# Reading a minibinder interface, one edit at a time

Our target is an ABC-type transport auxiliary lipoprotein component domain-containing protein from Rhodospirillales, and our sequence may cover just one domain of it. The site combines a strand, the loop that follows it and a neighboring helix surface rich in alanine.

Here is the target: MKVPPMKRRALLLALPMTAGLAGCGSLLPDRPYVETLRFPFTALRSGPPAGSGRRILLVRLMRAAPGMETRGLRSIRPDGTEDVDFYAEWTAPPAELAEESLRRWLSASGLFGAVVAQGTRARADFTLECELTTLVADLGRHEARAGLSAVLMRDVNGESRLVRQLAVTGRAPLPTPAEGQSLPAATLAAGMNAAFGAALGALENGLAPFVR

And here is our starting minibinder, 69 residues long: DEAPNQVFVPMPDGDVIVLDFAPGVVPTPEQRREIREAAARGDADRLRELGRALGQDPEGIEALIRMLQ

Nothing here is measured: the structures are computed, and each outcome is a prediction based on how a modeled interface scores.

Let's get oriented. On the binder's second strand, Val16 and Val18 make backbone hydrogen bonds to the target strand carrying Thr169 and Arg171. The binder's first strand meets the helical surface, its third helix lies by target Pro173, and its N-terminus reaches target Ser46. Each round makes one edit to the best binder so far, which we'll call the incumbent.

## 1. Gly60→Met

We begin in the binder's third helix with Gly60→Met, which scores far above the starting design. Glycine has no steady contact with the target, whereas methionine lies against target Pro173, Leu174 and Pro175. Elsewhere, binder Leu19, Arg66 and Met67 gain contacts, while Phe8 and Val16 lose some.

The likely explanation is that a nonpolar side chain now covers a bare stretch of target loop, and replacing glycine may also steady the helix. We carry Met60 forward.

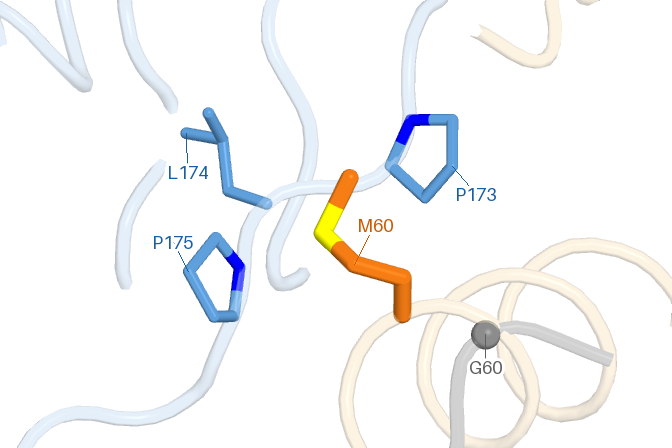
Gly60→Met beside target Pro173, Leu174 and Pro175, with the old residue in gray, the new side chain in orange and target residues in blue. The close-ups each come from a single predicted structure, whose polar contacts are dashed; a bond that most other predictions lack is treated as absent in the text.

## 2. Asp15→Thr

On the second strand, Asp15→Thr scores far below the incumbent. Aspartate rests against target Thr169 and Arg171 and forms a salt bridge with that arginine. With threonine, the binder cannot be placed reliably, so we have no new contacts to read. Threonine generally suits strands, which makes the missing negative charge the natural suspect.

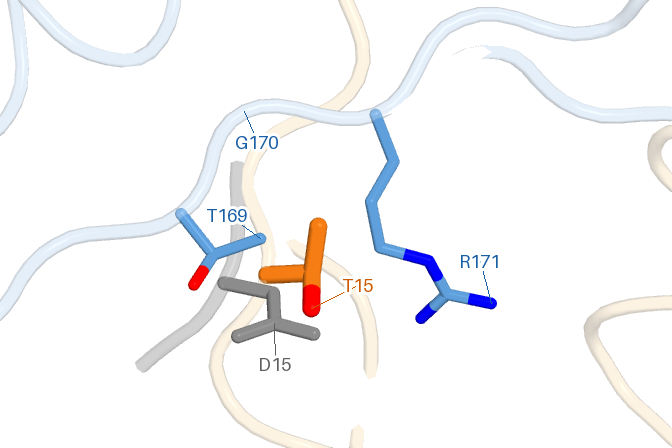
Asp15→Thr, overlaid on the incumbent's pose, with target Thr169, Gly170 and Arg171.

## 3. Met67→Ala

Back on the third helix, we try Met67→Ala, and the result falls far below the incumbent. Methionine spans target Glu143, Arg171, Ala172 and Pro173, while the alanine variant yields no trustworthy arrangement of the complex. Presumably a lone methyl group cannot fill the space among those residues.

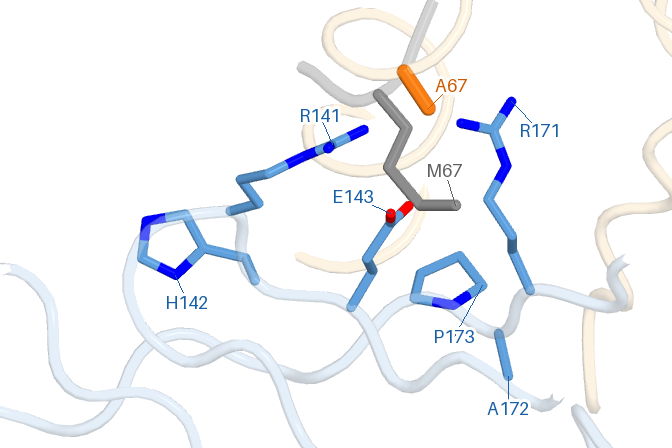
Met67→Ala with target Arg141 to Glu143 and Arg171 to Pro173.

## 4. Met67→Ser

At the same position, Met67→Ser also scores far below the incumbent. Again, the binder's placement is too uncertain for us to describe contacts. Serine is short and polar, and its hydroxyl apparently cannot make up for methionine's broad packing. We keep Met67.

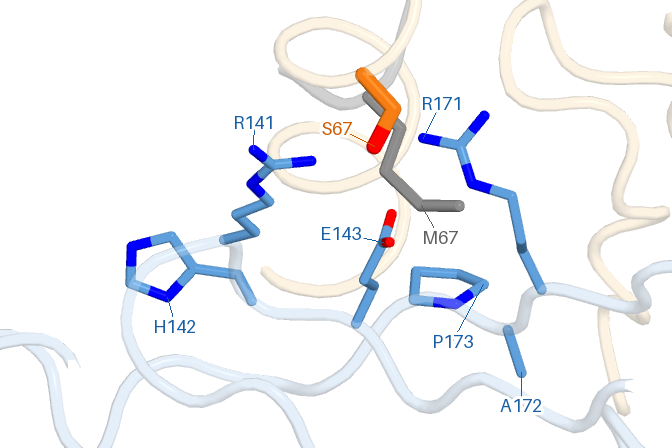
Met67→Ser, overlaid on the incumbent's pose, near target Glu143, Arg171, Ala172 and Pro173.

## 5. Ile17→Leu

Next is Ile17→Leu, on the second strand, and it scores below the incumbent. Isoleucine only grazes target Arg171 and Pro173. Leucine settles against Arg171, and binder Phe8 regains contact with target Trp105 and Gly197.

So the contacts don't explain the drop. One possibility is that isoleucine, branched at its beta carbon, holds the strand in shape better. Ile17 stays.

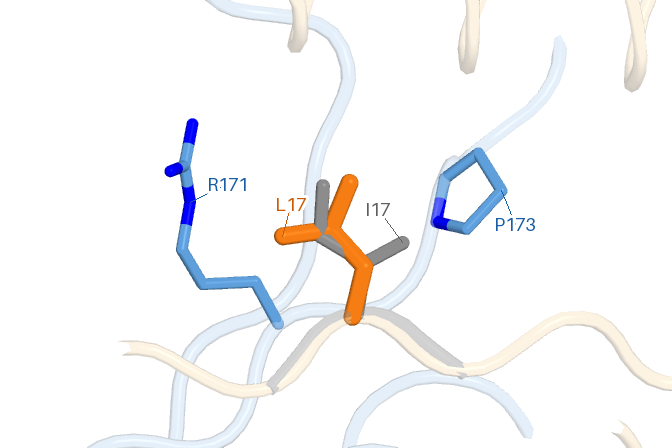
Ile17→Leu beside target Arg171 and Pro173.

## 6. Asp1→Gly

Now to the N-terminus, where Asp1→Gly scores above the incumbent. Aspartate makes a salt bridge with target Arg45 and a backbone hydrogen bond with Ser46, but it also sits near the negative charge of target Glu204. Glycine keeps only the backbone bond.

Why would giving up a salt bridge help? Perhaps relief from repulsion outweighs it, or perhaps a more flexible terminus settles more easily. Gly1 joins Met60 in the incumbent.

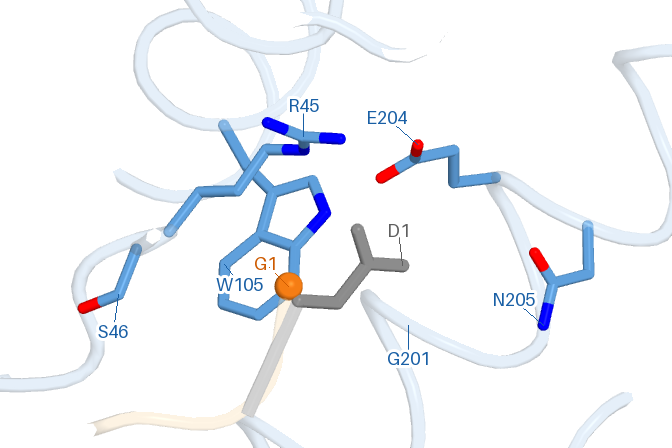
Asp1→Gly among target residues including Arg45, Ser46 and Glu204.

## 7. Met67→Lys

With Met67→Lys, the design scores far below the incumbent. Lysine reaches target Glu143 and forms a salt bridge, but gives up methionine's packing against Arg171, Ala172 and Pro173. New contacts from binder Ile17 and Glu59 don't rescue it. This patch seems to value nonpolar coverage over a charge pair, and methionine remains.

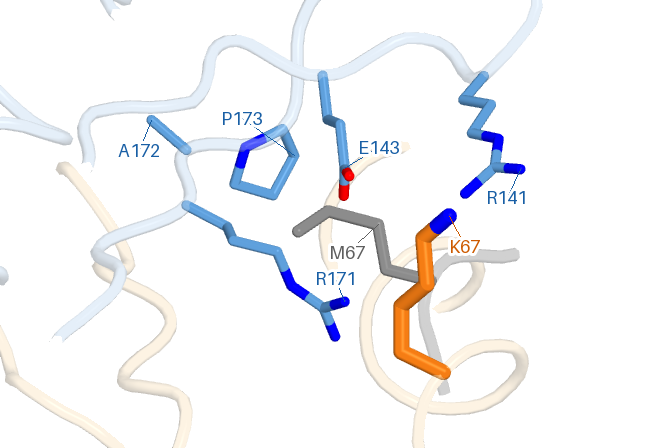
Met67→Lys with target Arg141, Glu143, Arg171, Ala172 and Pro173.

## 8. Met67→Val

What about Met67→Val? It comes in below the incumbent. Valine keeps the contact with target Pro173, and its backbone hydrogen-bonds to Arg171, but the rest of methionine's packing disappears. Binder Met60 loses target Leu174 and binder Ala63 loses Pro173, although Ile17 gains contacts.

The drop is milder than with alanine, serine or lysine, suggesting that some nonpolar bulk does part of the job, while the full job takes reach.

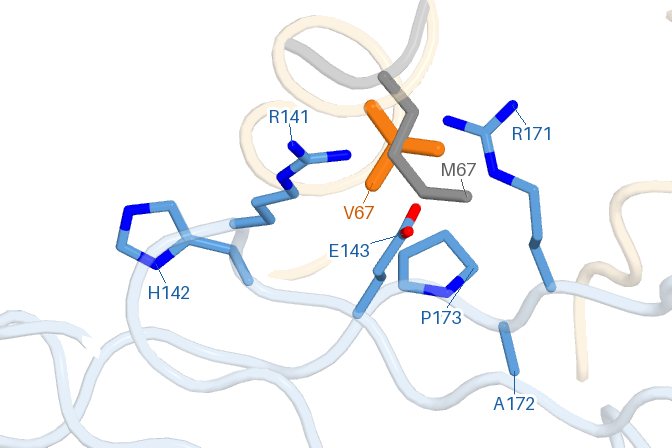
Met67→Val facing target Arg141 to Glu143 and Arg171 to Pro173.

## 9. Met60→Phe

Two turns back along the helix, Met60→Phe scores about level with the incumbent. The ring covers target Pro173 and Pro175 but misses Leu174, which methionine reaches. Aromatic rings often sit well against proline, so either that compensates or the Leu174 contact matters little. We stay with Met60.

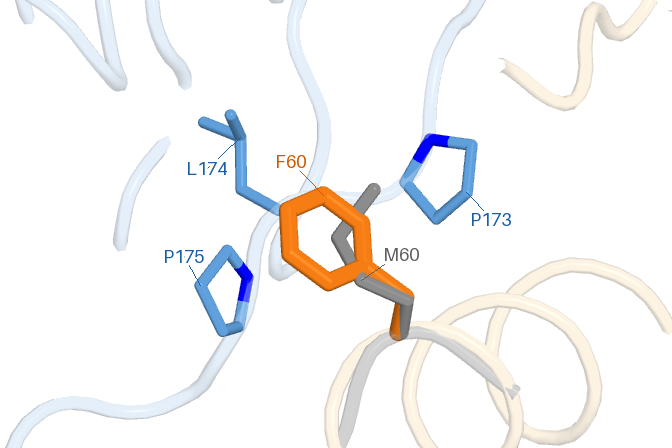
Met60→Phe alongside target Pro173, Leu174 and Pro175.

## 10. Met60→Thr

Met60→Thr leaves the score essentially unchanged. Of methionine's partners on the target loop, threonine retains just Pro173.

Notice what methionine, phenylalanine and threonine share: each touches that proline, and each restricts the backbone more than glycine does. Either feature could account for the gain in round 1, and wider coverage looks optional. The incumbent stands.

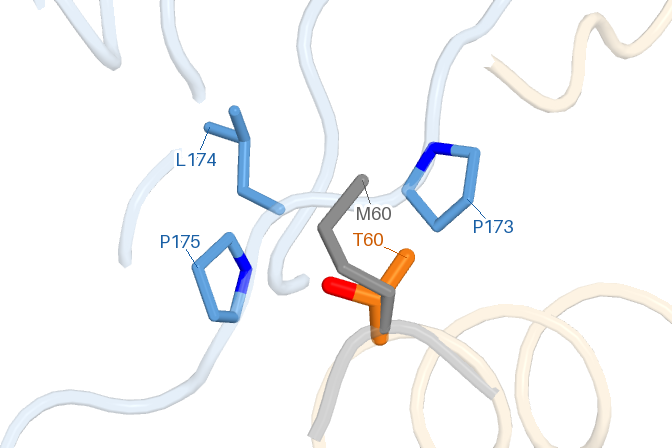
Met60→Thr alongside target Pro173, Leu174 and Pro175.

## 11. Asp15→Asn

We return to the second strand for Asp15→Asn, which scores far below the incumbent. No dependable binding geometry emerges. Asparagine is nearly the same size and shape as aspartate but is neutral, so this comparison strengthens the inference that the salt bridge to target Arg171 is what counts.

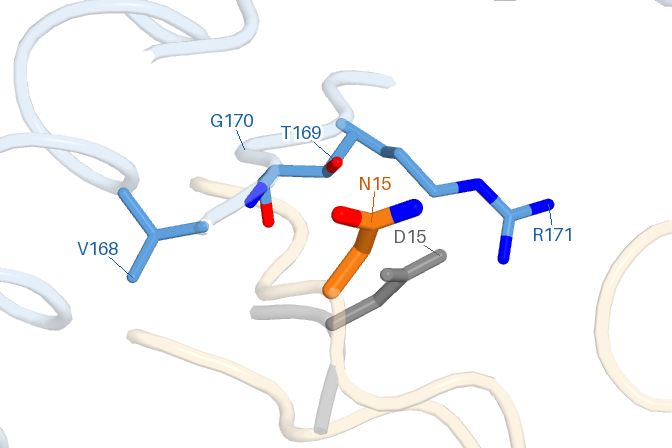
Asp15→Asn, overlaid on the incumbent's pose, with target Val168 to Arg171.

## 12. Gln6→Arg

On the first strand, Gln6→Arg puts the design below the incumbent. Both side chains merely brush target Ala194, so the local contacts offer no explanation. Farther off, binder Glu59 gains a hydrogen bond to target Thr176, while Gly1 loses its backbone bond to target Ser46. That loss may contribute. We keep Gln6.

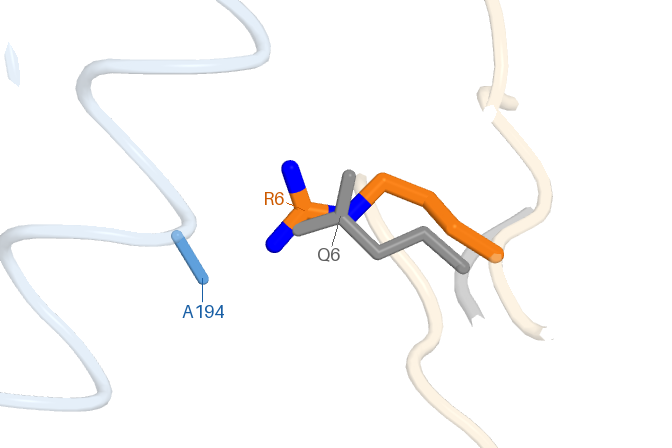
Gln6→Arg near target Ala194.

## 13. Asp15→Lys

Now take Asp15→Lys, which lands far below the incumbent. As with threonine and asparagine, the binder's position is left unresolved. Lysine would put a positive charge beside target Arg171, plausibly turning attraction into repulsion. But the neutral replacements also fall steeply, so losing the acid may be enough.

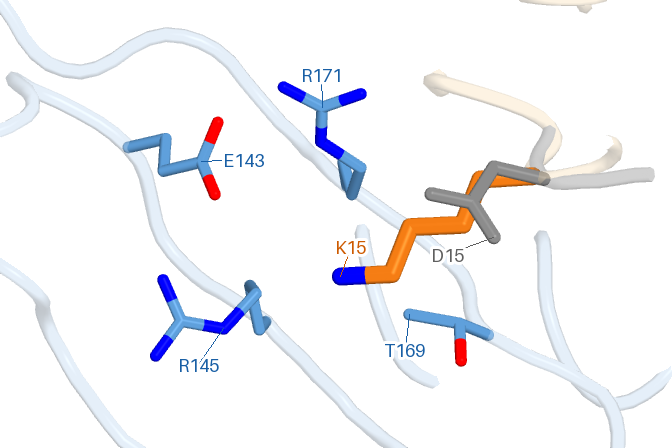
Asp15→Lys, overlaid on the incumbent's pose, with target Glu143, Arg145, Thr169 and Arg171.

## 14. Glu59→Ile

In the third helix, Glu59→Ile scores roughly even with the incumbent. Glutamate leans on target Pro175 in the incumbent, and isoleucine does the same. Either side chain can offer carbon atoms to a proline ring, so the charge appears dispensable here. With nothing gained, Glu59 stays.

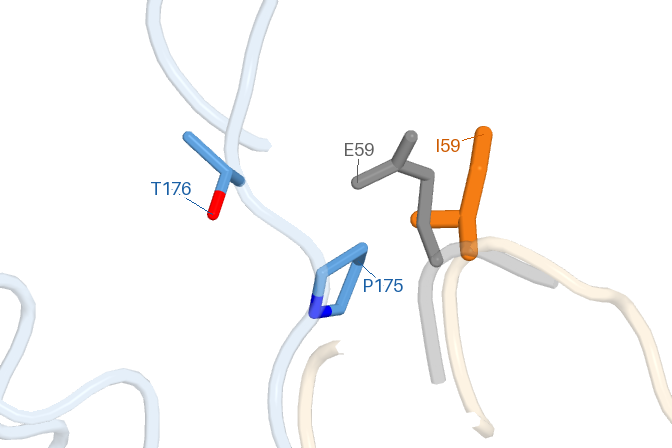
Glu59→Ile beside target Pro175 and Thr176.

## 15. Glu2→His

Glu2→His, in the N-terminal loop, scores far below the incumbent. Glutamate hardly meets target Ser46. With histidine, a hydrogen bond involving backbone forms between position 2 and that serine, while binder Gly1 loses its own bond to it.

The terminus may have shifted unfavorably, echoing round 12, though so small a rearrangement doesn't fully explain so large a drop. We keep Glu2.

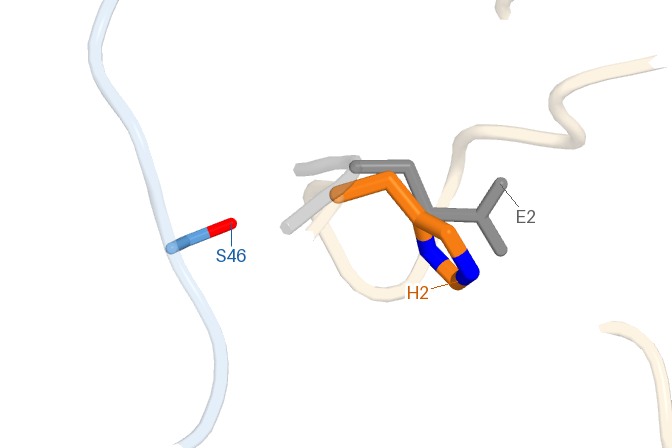
Glu2→His next to target Ser46.

## 16. Leu64→Phe

In the third helix again, Leu64→Phe scores above the incumbent. Both residues only skim target Pro173, so direct contact doesn't explain the difference. Elsewhere, binder Ile17 now rests against target Arg171, and binder Glu59 hydrogen-bonds to the backbone of target Thr176. The larger ring may adjust the binder's own packing and seat those residues better. We carry Phe64 forward.

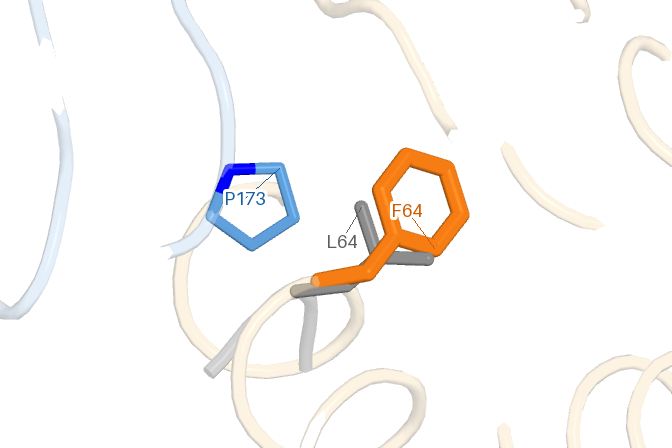
Leu64→Phe near target Pro173.

## What this target wants

The best design overall combines Gly60→Met, Asp1→Gly and Leu64→Phe. It scores far above the start, and its interface is predicted with confidence.

Here is its sequence: GEAPNQVFVPMPDGDVIVLDFAPGVVPTPEQRREIREAAARGDADRLRELGRALGQDPEMIEAFIRMLQ

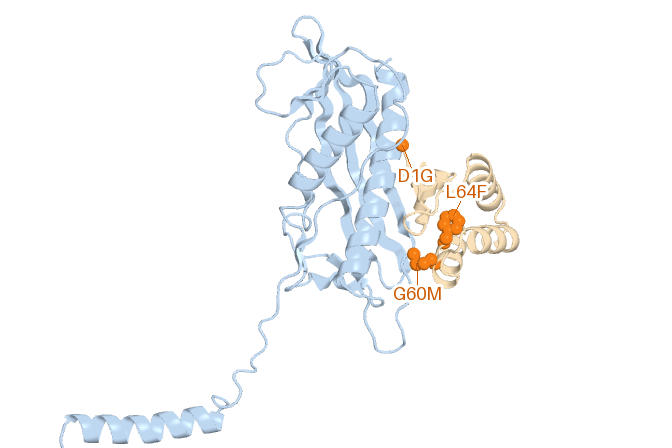
The whole final complex, with the target in pale blue, the binder in pale orange and the side chains that differ from the start as orange spheres.

So what do the predictions favor? First, a binder strand paired with target Thr169 and Arg171, with aspartate at position 15 to meet the arginine and isoleucine rather than leucine at 17. Binder Phe8, Val16 and Val18 cover the surface around target Ala198, although no round tests them.

Second, they favor a helix packed around target Pro173. Binder position 67 does best with long, nonpolar methionine. Position 60 benefits from having a side chain, with methionine, phenylalanine and threonine about equal. Position 59 accepts glutamate or isoleucine, and 64 prefers phenylalanine to leucine, probably indirectly.

Third, they favor glycine over aspartate at position 1, with its backbone bond to target Ser46 intact. Arginine at 6 and histidine at 2 both come with the loss of that bond and are disfavored. Above all, the predictions argue against removing the negative charge at binder position 15, or putting a small or charged residue at 67.